# Mutating a minibinder against PhzA

The target was phenazine biosynthesis protein PhzA from *Pseudomonas fluorescens*.

Target sequence: MPGSLSSGGFNDHLELRRKNRATVDQYMRTNGEDRLRRHELFTPDGSGGSWNTETGEPLVFKGHAKLAALGVWLHQCFPDWQWHNVRVFETDNPNHFWVESDGRGTTRVPGYPEGYCENHYIHSFELDNGKITQNREFMNPFEQLRALGIPVPKIKREGIPAS

Starting binder sequence: DDDDDDELVDIMVAIIEFFFPGGDDGGAEIKVKMIEKPLKKLKSKEQVDKVKEKLKKESPDLSDKVWDLLDKVFEELKEEL

Backbone model:
Amino acid sequence: MPGSLSSGGFNDHLELRRKNRATVDQYMRTNGEDRLRRHELFTPDGSGGSWNTETGEPLVFKGHAKLAALGVWLHQCFPDWQWHNVRVFETDNPNHFWVESDGRGTTRVPGYPEGYCENHYIHSFELDNGKITQNREFMNPFEQLRALGIPVPKIKREGIPAS
Amino acid sequence: DDDDDDELVDIMVAIIEFFFPGGDDGGAEIKVKMIEKPLKKLKSKEQVDKVKEKLKKESPDLSDKVWDLLDKVFEELKEEL
């Protein structure tokens, strides 16, 4: 049996992993209006946010009220957003998961032209008994800038064997 | 003074603060339009008043322009409640 060779226990680790995994899977299935209730997957003091910011500091939304507000903003600004190619990776910690995915959709962010975003994401999830304590999103910020119509300078990569 | 009422009020305040950080009223008409439907989930005139009261305390820098737009939404909602 290929094993989770769990160092910390028996079936409790497997059951905990399953419970936590179900929440991660549910998060990655939220779309449309389901995003308006996504905050319910978090602990009351849980947080989510983006680690790719122009300031170099994470943009973090802590607690259900702020996470619910983020859900509204995402629903309005990315009205047809979809996750695809979702791959969930379990770690040796039953409370920690990484997810690779692609995401795409129309962008309608106030102050910017309407656009289309297609990008690559990593999400880190830390959980407590089936509820998210911290979600961290990592992605290619150059694709986000392009989708918003913000110029990204080209870097000539002379000497790299490509076209 | 329900616990459910308090949570919904807190969510609506957070929505408004999220869309108008630091009192920035750029694109105010568009932003209020984006949040109008969520704001109309408030269930009583008392909840509307609590949202307005909390905003005055927590976001004193909201511009008169934003307030004028929000008041139109809140008054329309109160007519329906």

All structures and binding effects described here were predicted by computer, not measured in a laboratory.

## Round 1

The starting binder, the first reference, received Ala14→Asp and Phe18→Trp in helix 1 and Met34→Asn in helix 2. Ala14 had touched target Ala65, and Phe18 had nestled among target Phe61, Ala69, Leu70 and Trp73. Met34 had lain against target Gln76 and Pro110, with a backbone hydrogen bond to Gln76.

The variant scored far below the reference and had no reliable binding pose. Added polarity or bulk may have disturbed these largely nonpolar contacts, but no single mutation could be blamed.

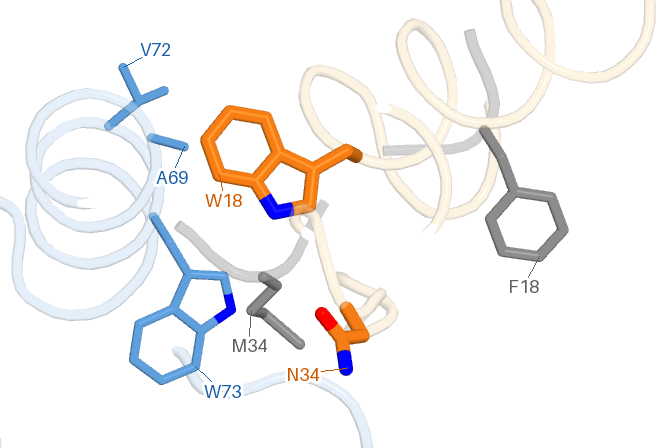
Phe18→Trp and Met34→Asn near target Ala69, Val72 and Trp73, with the old binder overlaid on the new pose (old side chains gray, new ones orange, target residues blue). Here and below, any dashes link polar atoms that lie close in one sampled model; only those that persist from model to model count as bonds in the text.

## Round 2

Ala14→Tyr alone replaced the methyl group beside target Ala65 with a phenolic side chain. The modelled interaction became much weaker, and the binder could not be placed with confidence. The ring probably needed more room than its surroundings allowed.

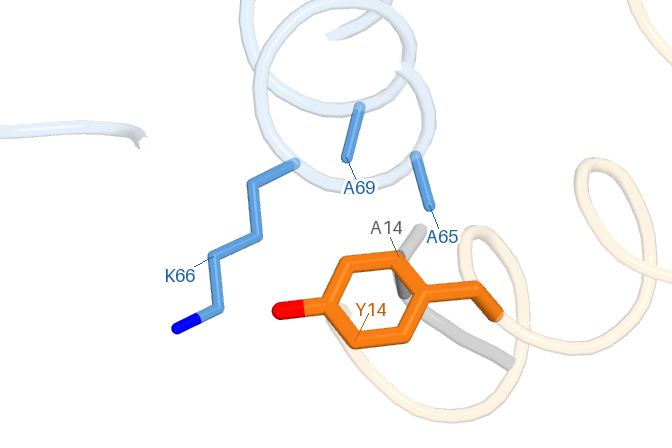
Ala14→Tyr beside target Ala65, Lys66 and Ala69.

## Round 3

Ala14→Trp and Phe18→Ile altered the contacts with target Ala65 and the patch around target Trp73. They came with Pro38→Lys and Lys41→Phe in helix 2, where the proline had rested on target Val72 and the lysine had grazed target Leu36.

This design fell far below the reference. With no trustworthy pose, contacts could not explain the loss, though crowding at position 14 was again plausible.

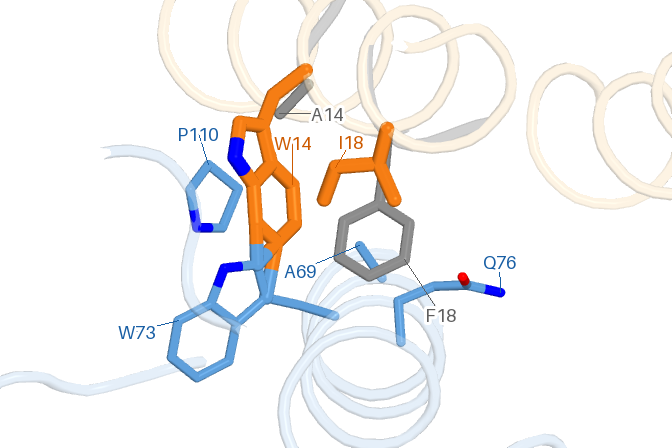
Phe18→Ile and Ala14→Trp with target Ala69, Trp73, Gln76 and Pro110, the old binder superimposed on the new pose.

## Round 4

Asp10→Glu, Met12→Leu, Met34→Phe and Glu76→Lys were made together. Binder Asp10 had only brushed target Ala65, while binder Met12 (helix 1) and Glu76 (helix 4) had no lasting target contact. Met34 had engaged target Gln76 and Pro110.

The modelled interaction weakened greatly, leaving no dependable pose. Suspicion fell on position 34, the only substantial contact changed, although this round did not isolate it.

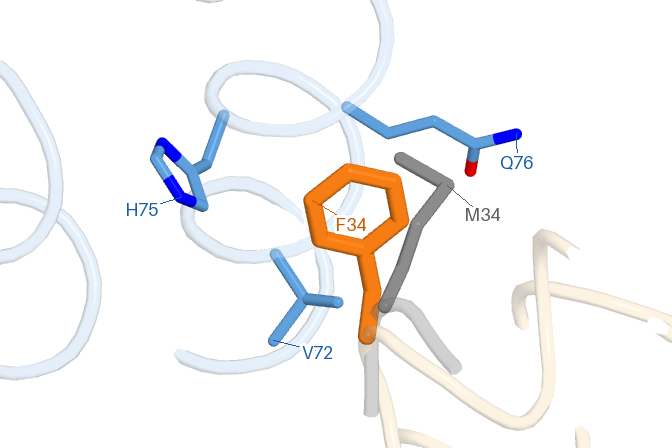
Met34→Phe with target Val72, His75 and Gln76, the old binder overlaid on the new pose.

## Round 5

Ile11→His and Phe19→Trp in helix 1 accompanied Lys41→Met at the interface edge. Ile11 had covered target Ala65 and Ala68, and Phe19 had leaned on target Val72 and Trp73.

The result scored far below the reference, with no convincing placement on PhzA. A polar imidazole may have suited the target's alanines poorly, or the larger indole may not have fitted.

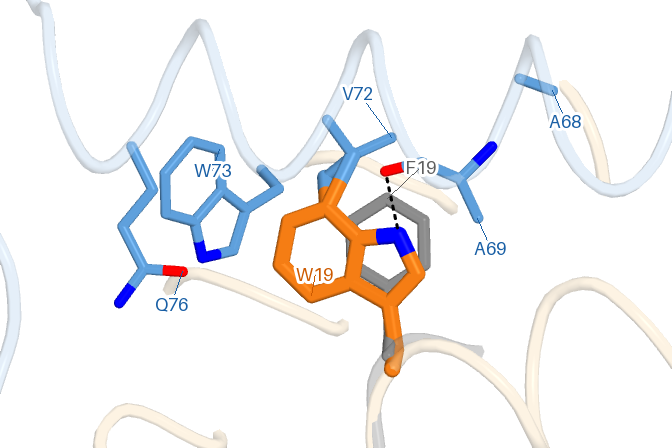
Phe19→Trp with target Ala68, Ala69, Val72, Trp73 and Gln76, the old binder superimposed on the new pose.

## Round 6

Helix 1 received Asp10→Ile, Ala14→Tyr and Ile15→Ala. Asp10 and Ala14 had faced target Ala65, and Ile15 had pressed against target Ala69 and Val72.

The design scored about level with the reference, which was retained. Tyr14 reached target Ala65 and Lys66, Ala15 kept the isoleucine's partners, and Ile10 remained marginal. Binder Phe19 exchanged target Val72 for Gln76 and Pro110, and binder Met34 gained target Cys77. The accompanying mutations thus offset a tyrosine that had been very costly alone, perhaps because a smaller residue 15 let the helix settle differently.

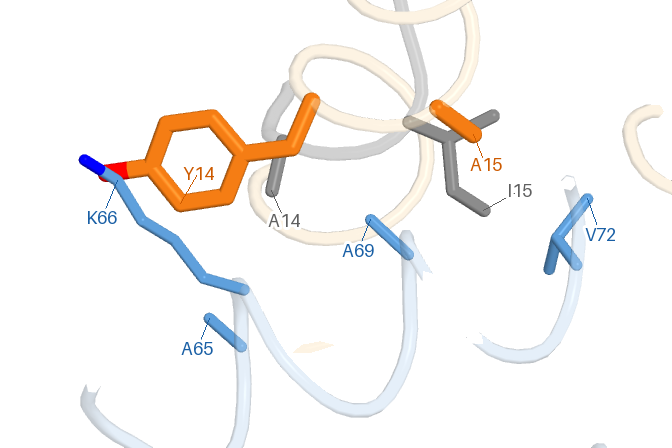
Ala14→Tyr and Ile15→Ala beside target Ala65, Lys66, Ala69 and Val72.

## Round 7

Met34→Phe, at the contact with target Gln76 and Pro110, was combined with Gly26→Asp, Lys41→Leu and Leu81→Phe. Binder Lys41 had skimmed target Leu36, while Gly26 and Leu81 lay in loops without persistent target contacts.

A much weaker modelled interaction followed, and the pose was uncertain. Phe34 was the only mutation shared with round 4, which added to the suspicion against it.

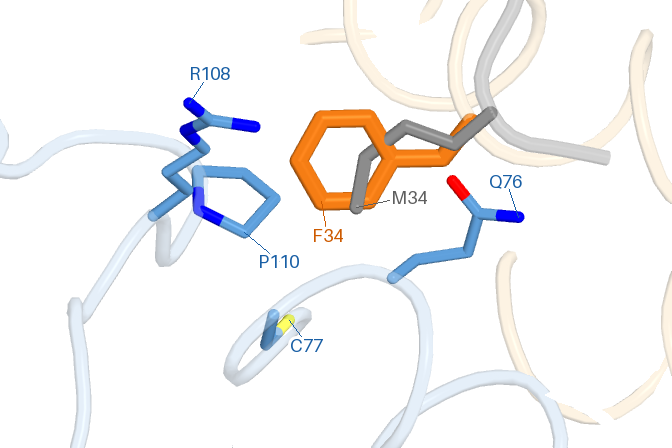
Met34→Phe near target Gln76, Cys77, Arg108 and Pro110.

## Round 8

The single mutation Ala14→Phe changed the residue resting on target Ala65. It scored far below the reference and gave no credible pose. Because phenylalanine lacks tyrosine's hydroxyl yet fared similarly, ring bulk was the likelier problem in both cases.

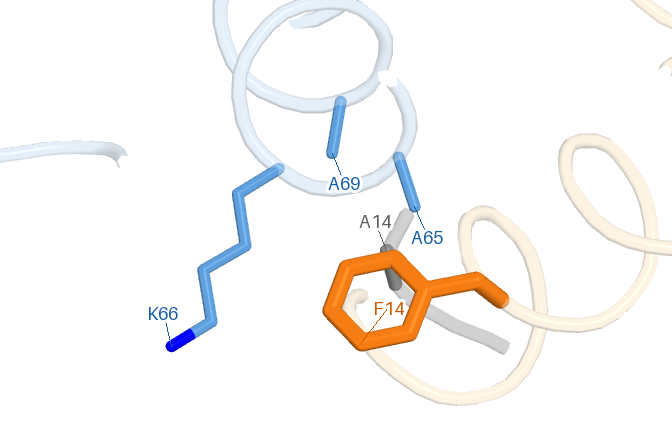
Ala14→Phe beside target Ala65, Lys66 and Ala69.

## Round 9

Lys33→Pro replaced a helix 2 residue that had no consistent contact with PhzA. The modelled interaction got weaker. Pro33 made no steady contact either, so the effect was probably indirect: proline lacks the amide hydrogen used in helical hydrogen bonds and may have distorted the backbone beside binder Met34.

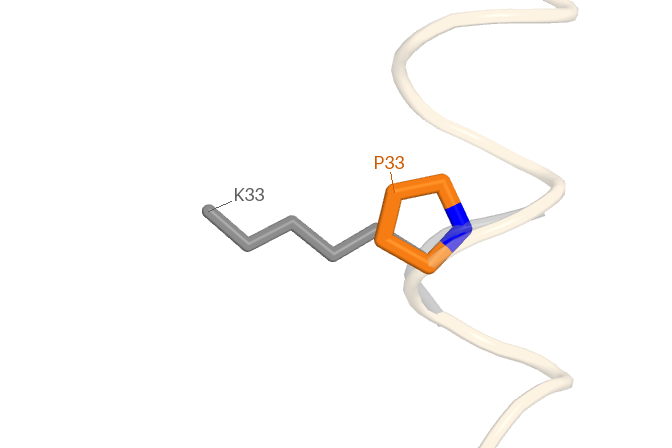
Lys33→Pro, with no target residue near enough to be drawn.

## Round 10

Ile11→Trp, Phe18→Ile and Met34→Tyr changed the residues lying, respectively, on target Ala65 and Ala68, the patch around target Trp73, and target Gln76 and Pro110.

The variant scored below the reference. All three positions nevertheless kept their partners. Tyr34 also touched target Cys77 and hydrogen-bonded to the backbone of target Arg108, while binder Phe19 gained target Gln76. These contacts did not explain the decline, and showed that touching more of the target need not improve a design.

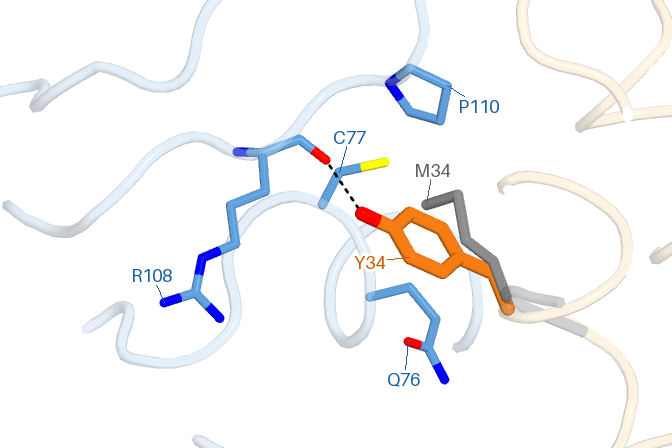
Met34→Tyr with target Gln76, Cys77, Arg108 and Pro110.

## Round 11

Gly27→His, in the loop before helix 2, was joined by Lys37→Glu and Pro38→Ala within that helix. Of the old residues, only Pro38 had a steady partner, target Val72.

The modelled interaction got stronger, and this design became the reference. His27 lay against target loop residues Pro110 and Gly111, Ala38 still met target Val72, and Glu37 had no lasting contact. The imidazole may have supplied surface that glycine lacked, and removing proline may have steadied helix 2, but the contributions were not separated.

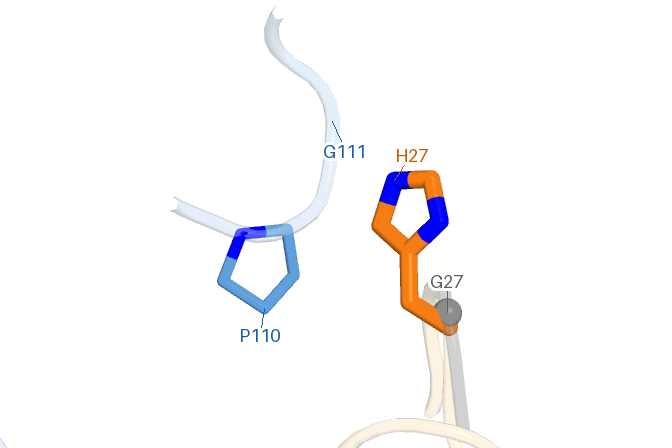
Gly27→His beside target Pro110 and Gly111.

## Round 12

Met34→Phe was now made alone, replacing the methionine beside target Gln76 and Pro110. It scored far below the new reference.

Phe34 touched the same residues but lost the backbone hydrogen bond to Gln76, and binder Phe19 and Ala38 both left target Val72. A new contact from binder Lys31 to target Pro110 and a hydrogen bond from binder Glu37 to target Gln76 did not compensate. Flexible methionine probably fitted this site better than a rigid ring, consistent with rounds 4, 7 and 10.

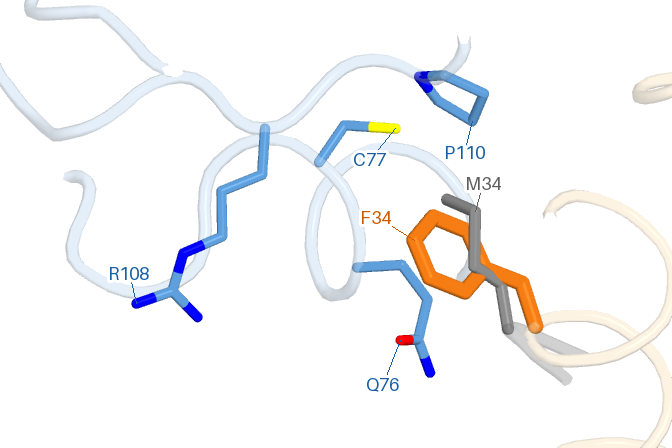
Met34→Phe among target Gln76, Cys77, Arg108 and Pro110.

## Round 13

This round combined Ile15→Arg, Phe18→Tyr, Phe19→Tyr and His27→Tyr. The three helix 1 residues had together covered target Phe61, Ala69, Leu70, Val72 and Trp73, while His27 had met target Pro110 and Gly111.

The modelled interaction was far weaker, and no reliable pose emerged. Burying a charge at position 15 or a hydroxyl at position 18 could have been costly, since both give up favorable interactions with water, but neither was tested alone.

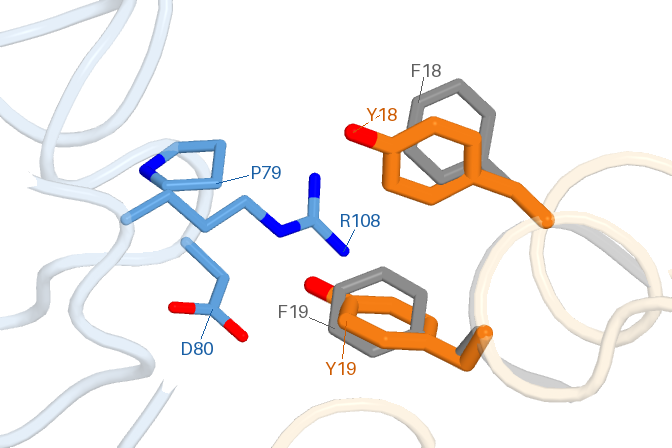
Phe18→Tyr and Phe19→Tyr with target Pro79, Asp80 and Arg108, the old binder overlaid on the new pose.

## Round 14

Ile11→Thr and Ile15→Val shortened the side chains on target Ala65 and Ala68 and on target Ala69 and Val72, respectively. Ser59→Gln changed a binder loop residue with no regular target partner.

The modelled interaction was essentially unchanged, and the reference stayed. Val15 preserved its contacts, Thr11 only grazed the alanines, and Gln59 remained unengaged. Binder Phe19 left target Val72, and Met34 lost its backbone hydrogen bond. Gains elsewhere may have balanced this: binder Lys31 met target Pro110, Met34 reached target Cys77, and Glu37 hydrogen-bonded to target Gln76.

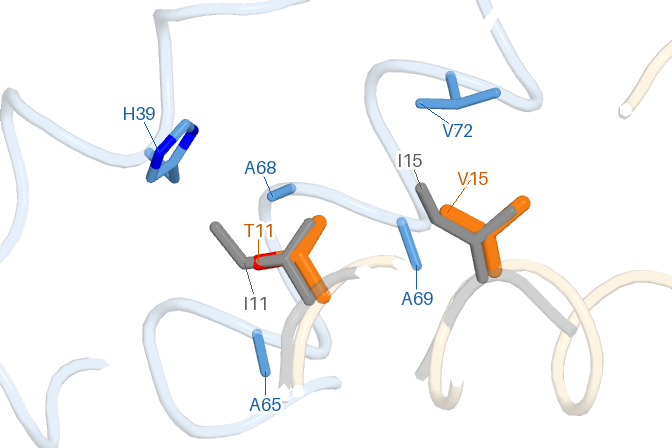
Ile15→Val and Ile11→Thr with target His39, Ala65, Ala68, Ala69 and Val72.

## Round 15

Ile30→Glu changed a helix 2 residue that had made only glancing contact with target Pro110. The variant scored above the reference and replaced it.

Glu30 rested more fully on Pro110, while binder Ala38 lost target Val72. Glutamate's methylene groups may have lain against the proline ring while its carboxylate stayed in water, an arrangement suited to the rim of an interface.

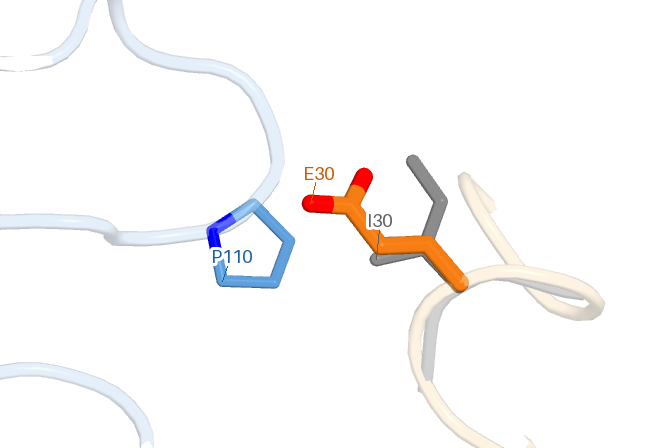
Ile30→Glu beside target Pro110.

## Round 16

Phe19→Tyr added a hydroxyl to the ring that had started out on target Val72 and Trp73. The modelled interaction weakened.

Tyr19 touched target Trp73 and Pro110 and hydrogen-bonded to target Gln76, and binder Glu30 bonded to the backbone of target Gly111. However, Tyr19 did not meet Val72, and binder Ala14, Phe18 and His27 lost target Ala65, Ala69 and Pro110, respectively. The new hydrogen bonds apparently did not repay the disturbed packing in this setting.

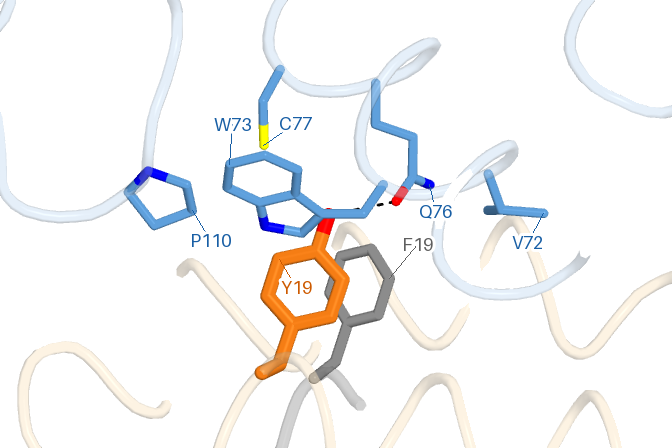
Phe19→Tyr with target Val72, Trp73, Gln76, Cys77 and Pro110.

## Round 17

Ala14→Trp alone replaced the alanine facing target Ala65. This design scored below the reference.

Trp14 spanned target Ala65 and Lys66, and binder Ile11, Phe19 and Met34 gained target Ala69, Gln76 and Cys77, respectively. In exchange, binder Phe18 lost target Trp73, Phe19 lost target Val72, and His27 lost target Pro110. The indole probably shifted helix 1 away from its preferred hydrophobic contacts.

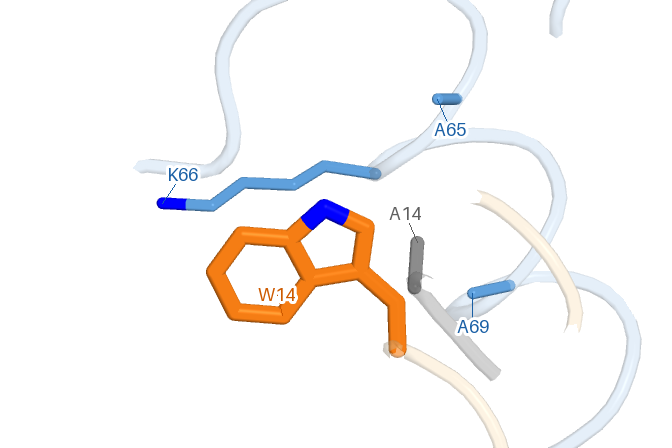
Ala14→Trp beside target Ala65, Lys66 and Ala69.

## Round 18

Ile15→Val, Phe18→Ile and Phe19→Tyr reshaped the helix 1 face that had covered the patch around target Ala69, Val72 and Trp73. Asp71→Asn changed a helix 4 residue without steady target contact.

The design scored slightly above the reference and was carried forward. Val15 kept target Ala69 and Val72, and Ile18 met target Phe61, Ala69, Leu70 and Trp73. Tyr19 touched target Trp73, Cys77 and Pro110 and hydrogen-bonded to target Gln76, while Asn71 stayed unengaged. As in round 16, binder Glu30 bonded to the backbone of target Gly111, Ala14 left target Ala65, and His27 left target Pro110.

Smaller neighbors may have let the tyrosine form its hydrogen bond while residue 18 stayed on Ala69, although the small gain could not be assigned to one mutation.

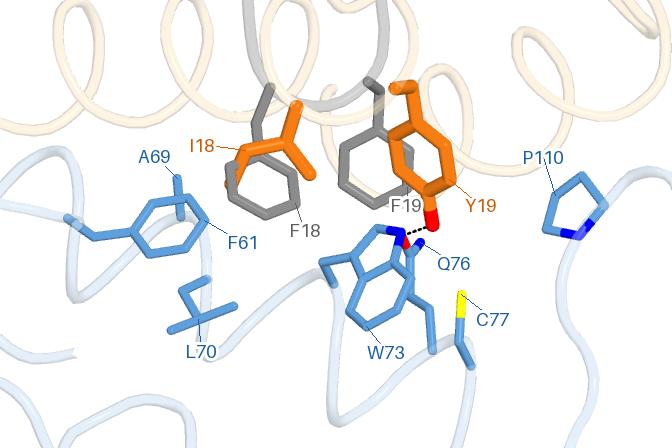
Phe18→Ile and Phe19→Tyr with target Phe61, Ala69, Leu70, Trp73, Gln76, Cys77 and Pro110.

## The resulting design

The round 18 design was the best overall, scoring far above the start with a confidently predicted interface. It carried Ile15→Val, Phe18→Ile, Phe19→Tyr, Gly27→His, Ile30→Glu, Lys37→Glu, Pro38→Ala and Asp71→Asn.

Final binder sequence: DDDDDDELVDIMVAVIEIYFPGGDDGHAEEKVKMIEEALKKLKSKEQVDKVKEKLKKESPDLSDKVWDLLNKVFEELKEEL

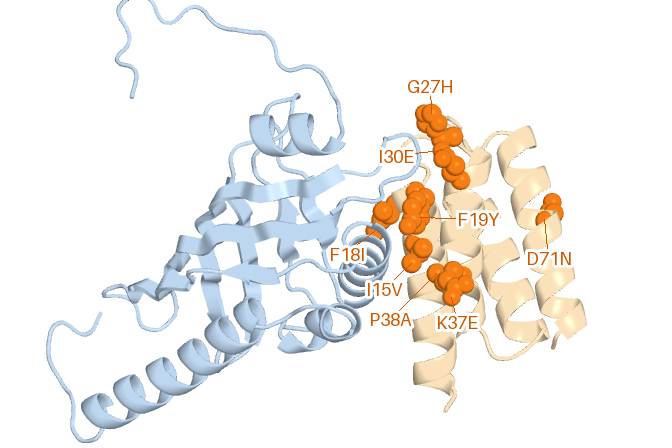
The whole final complex, with the target pale blue, the binder pale orange and side chains that differ from the start as orange spheres.

## What PhzA wants from a binder

The predictions favored a nonpolar helix 1 face of moderate bulk: isoleucine at binder position 11 over target Ala65 and Ala68, alanine at 14, valine or isoleucine at 15 over target Ala69 and Val72, and isoleucine or phenylalanine at 18 against target Phe61, Leu70 and Trp73. Position 19 carried an aromatic ring beside target Trp73, with tyrosine favored only in the combination that included Val15 and Ile18.

Around target Gln76, Pro110 and Gly111, the predictions favored flexible methionine at binder position 34 and glutamate at 30, with Lys31 also touching the proline. Histidine at 27 extended this surface, although its benefit was seen only together with Glu37 and Ala38.

The predictions disfavored an aromatic residue at 14 without compensating mutations, proline at 33, and replacing Met34, most clearly with phenylalanine. Charged residues at 14 or 15 also appeared unfavorable, but were tried only alongside other mutations. Extra contacts and hydrogen bonds did not reliably improve the modelled binding, particularly when they displaced existing hydrophobic packing.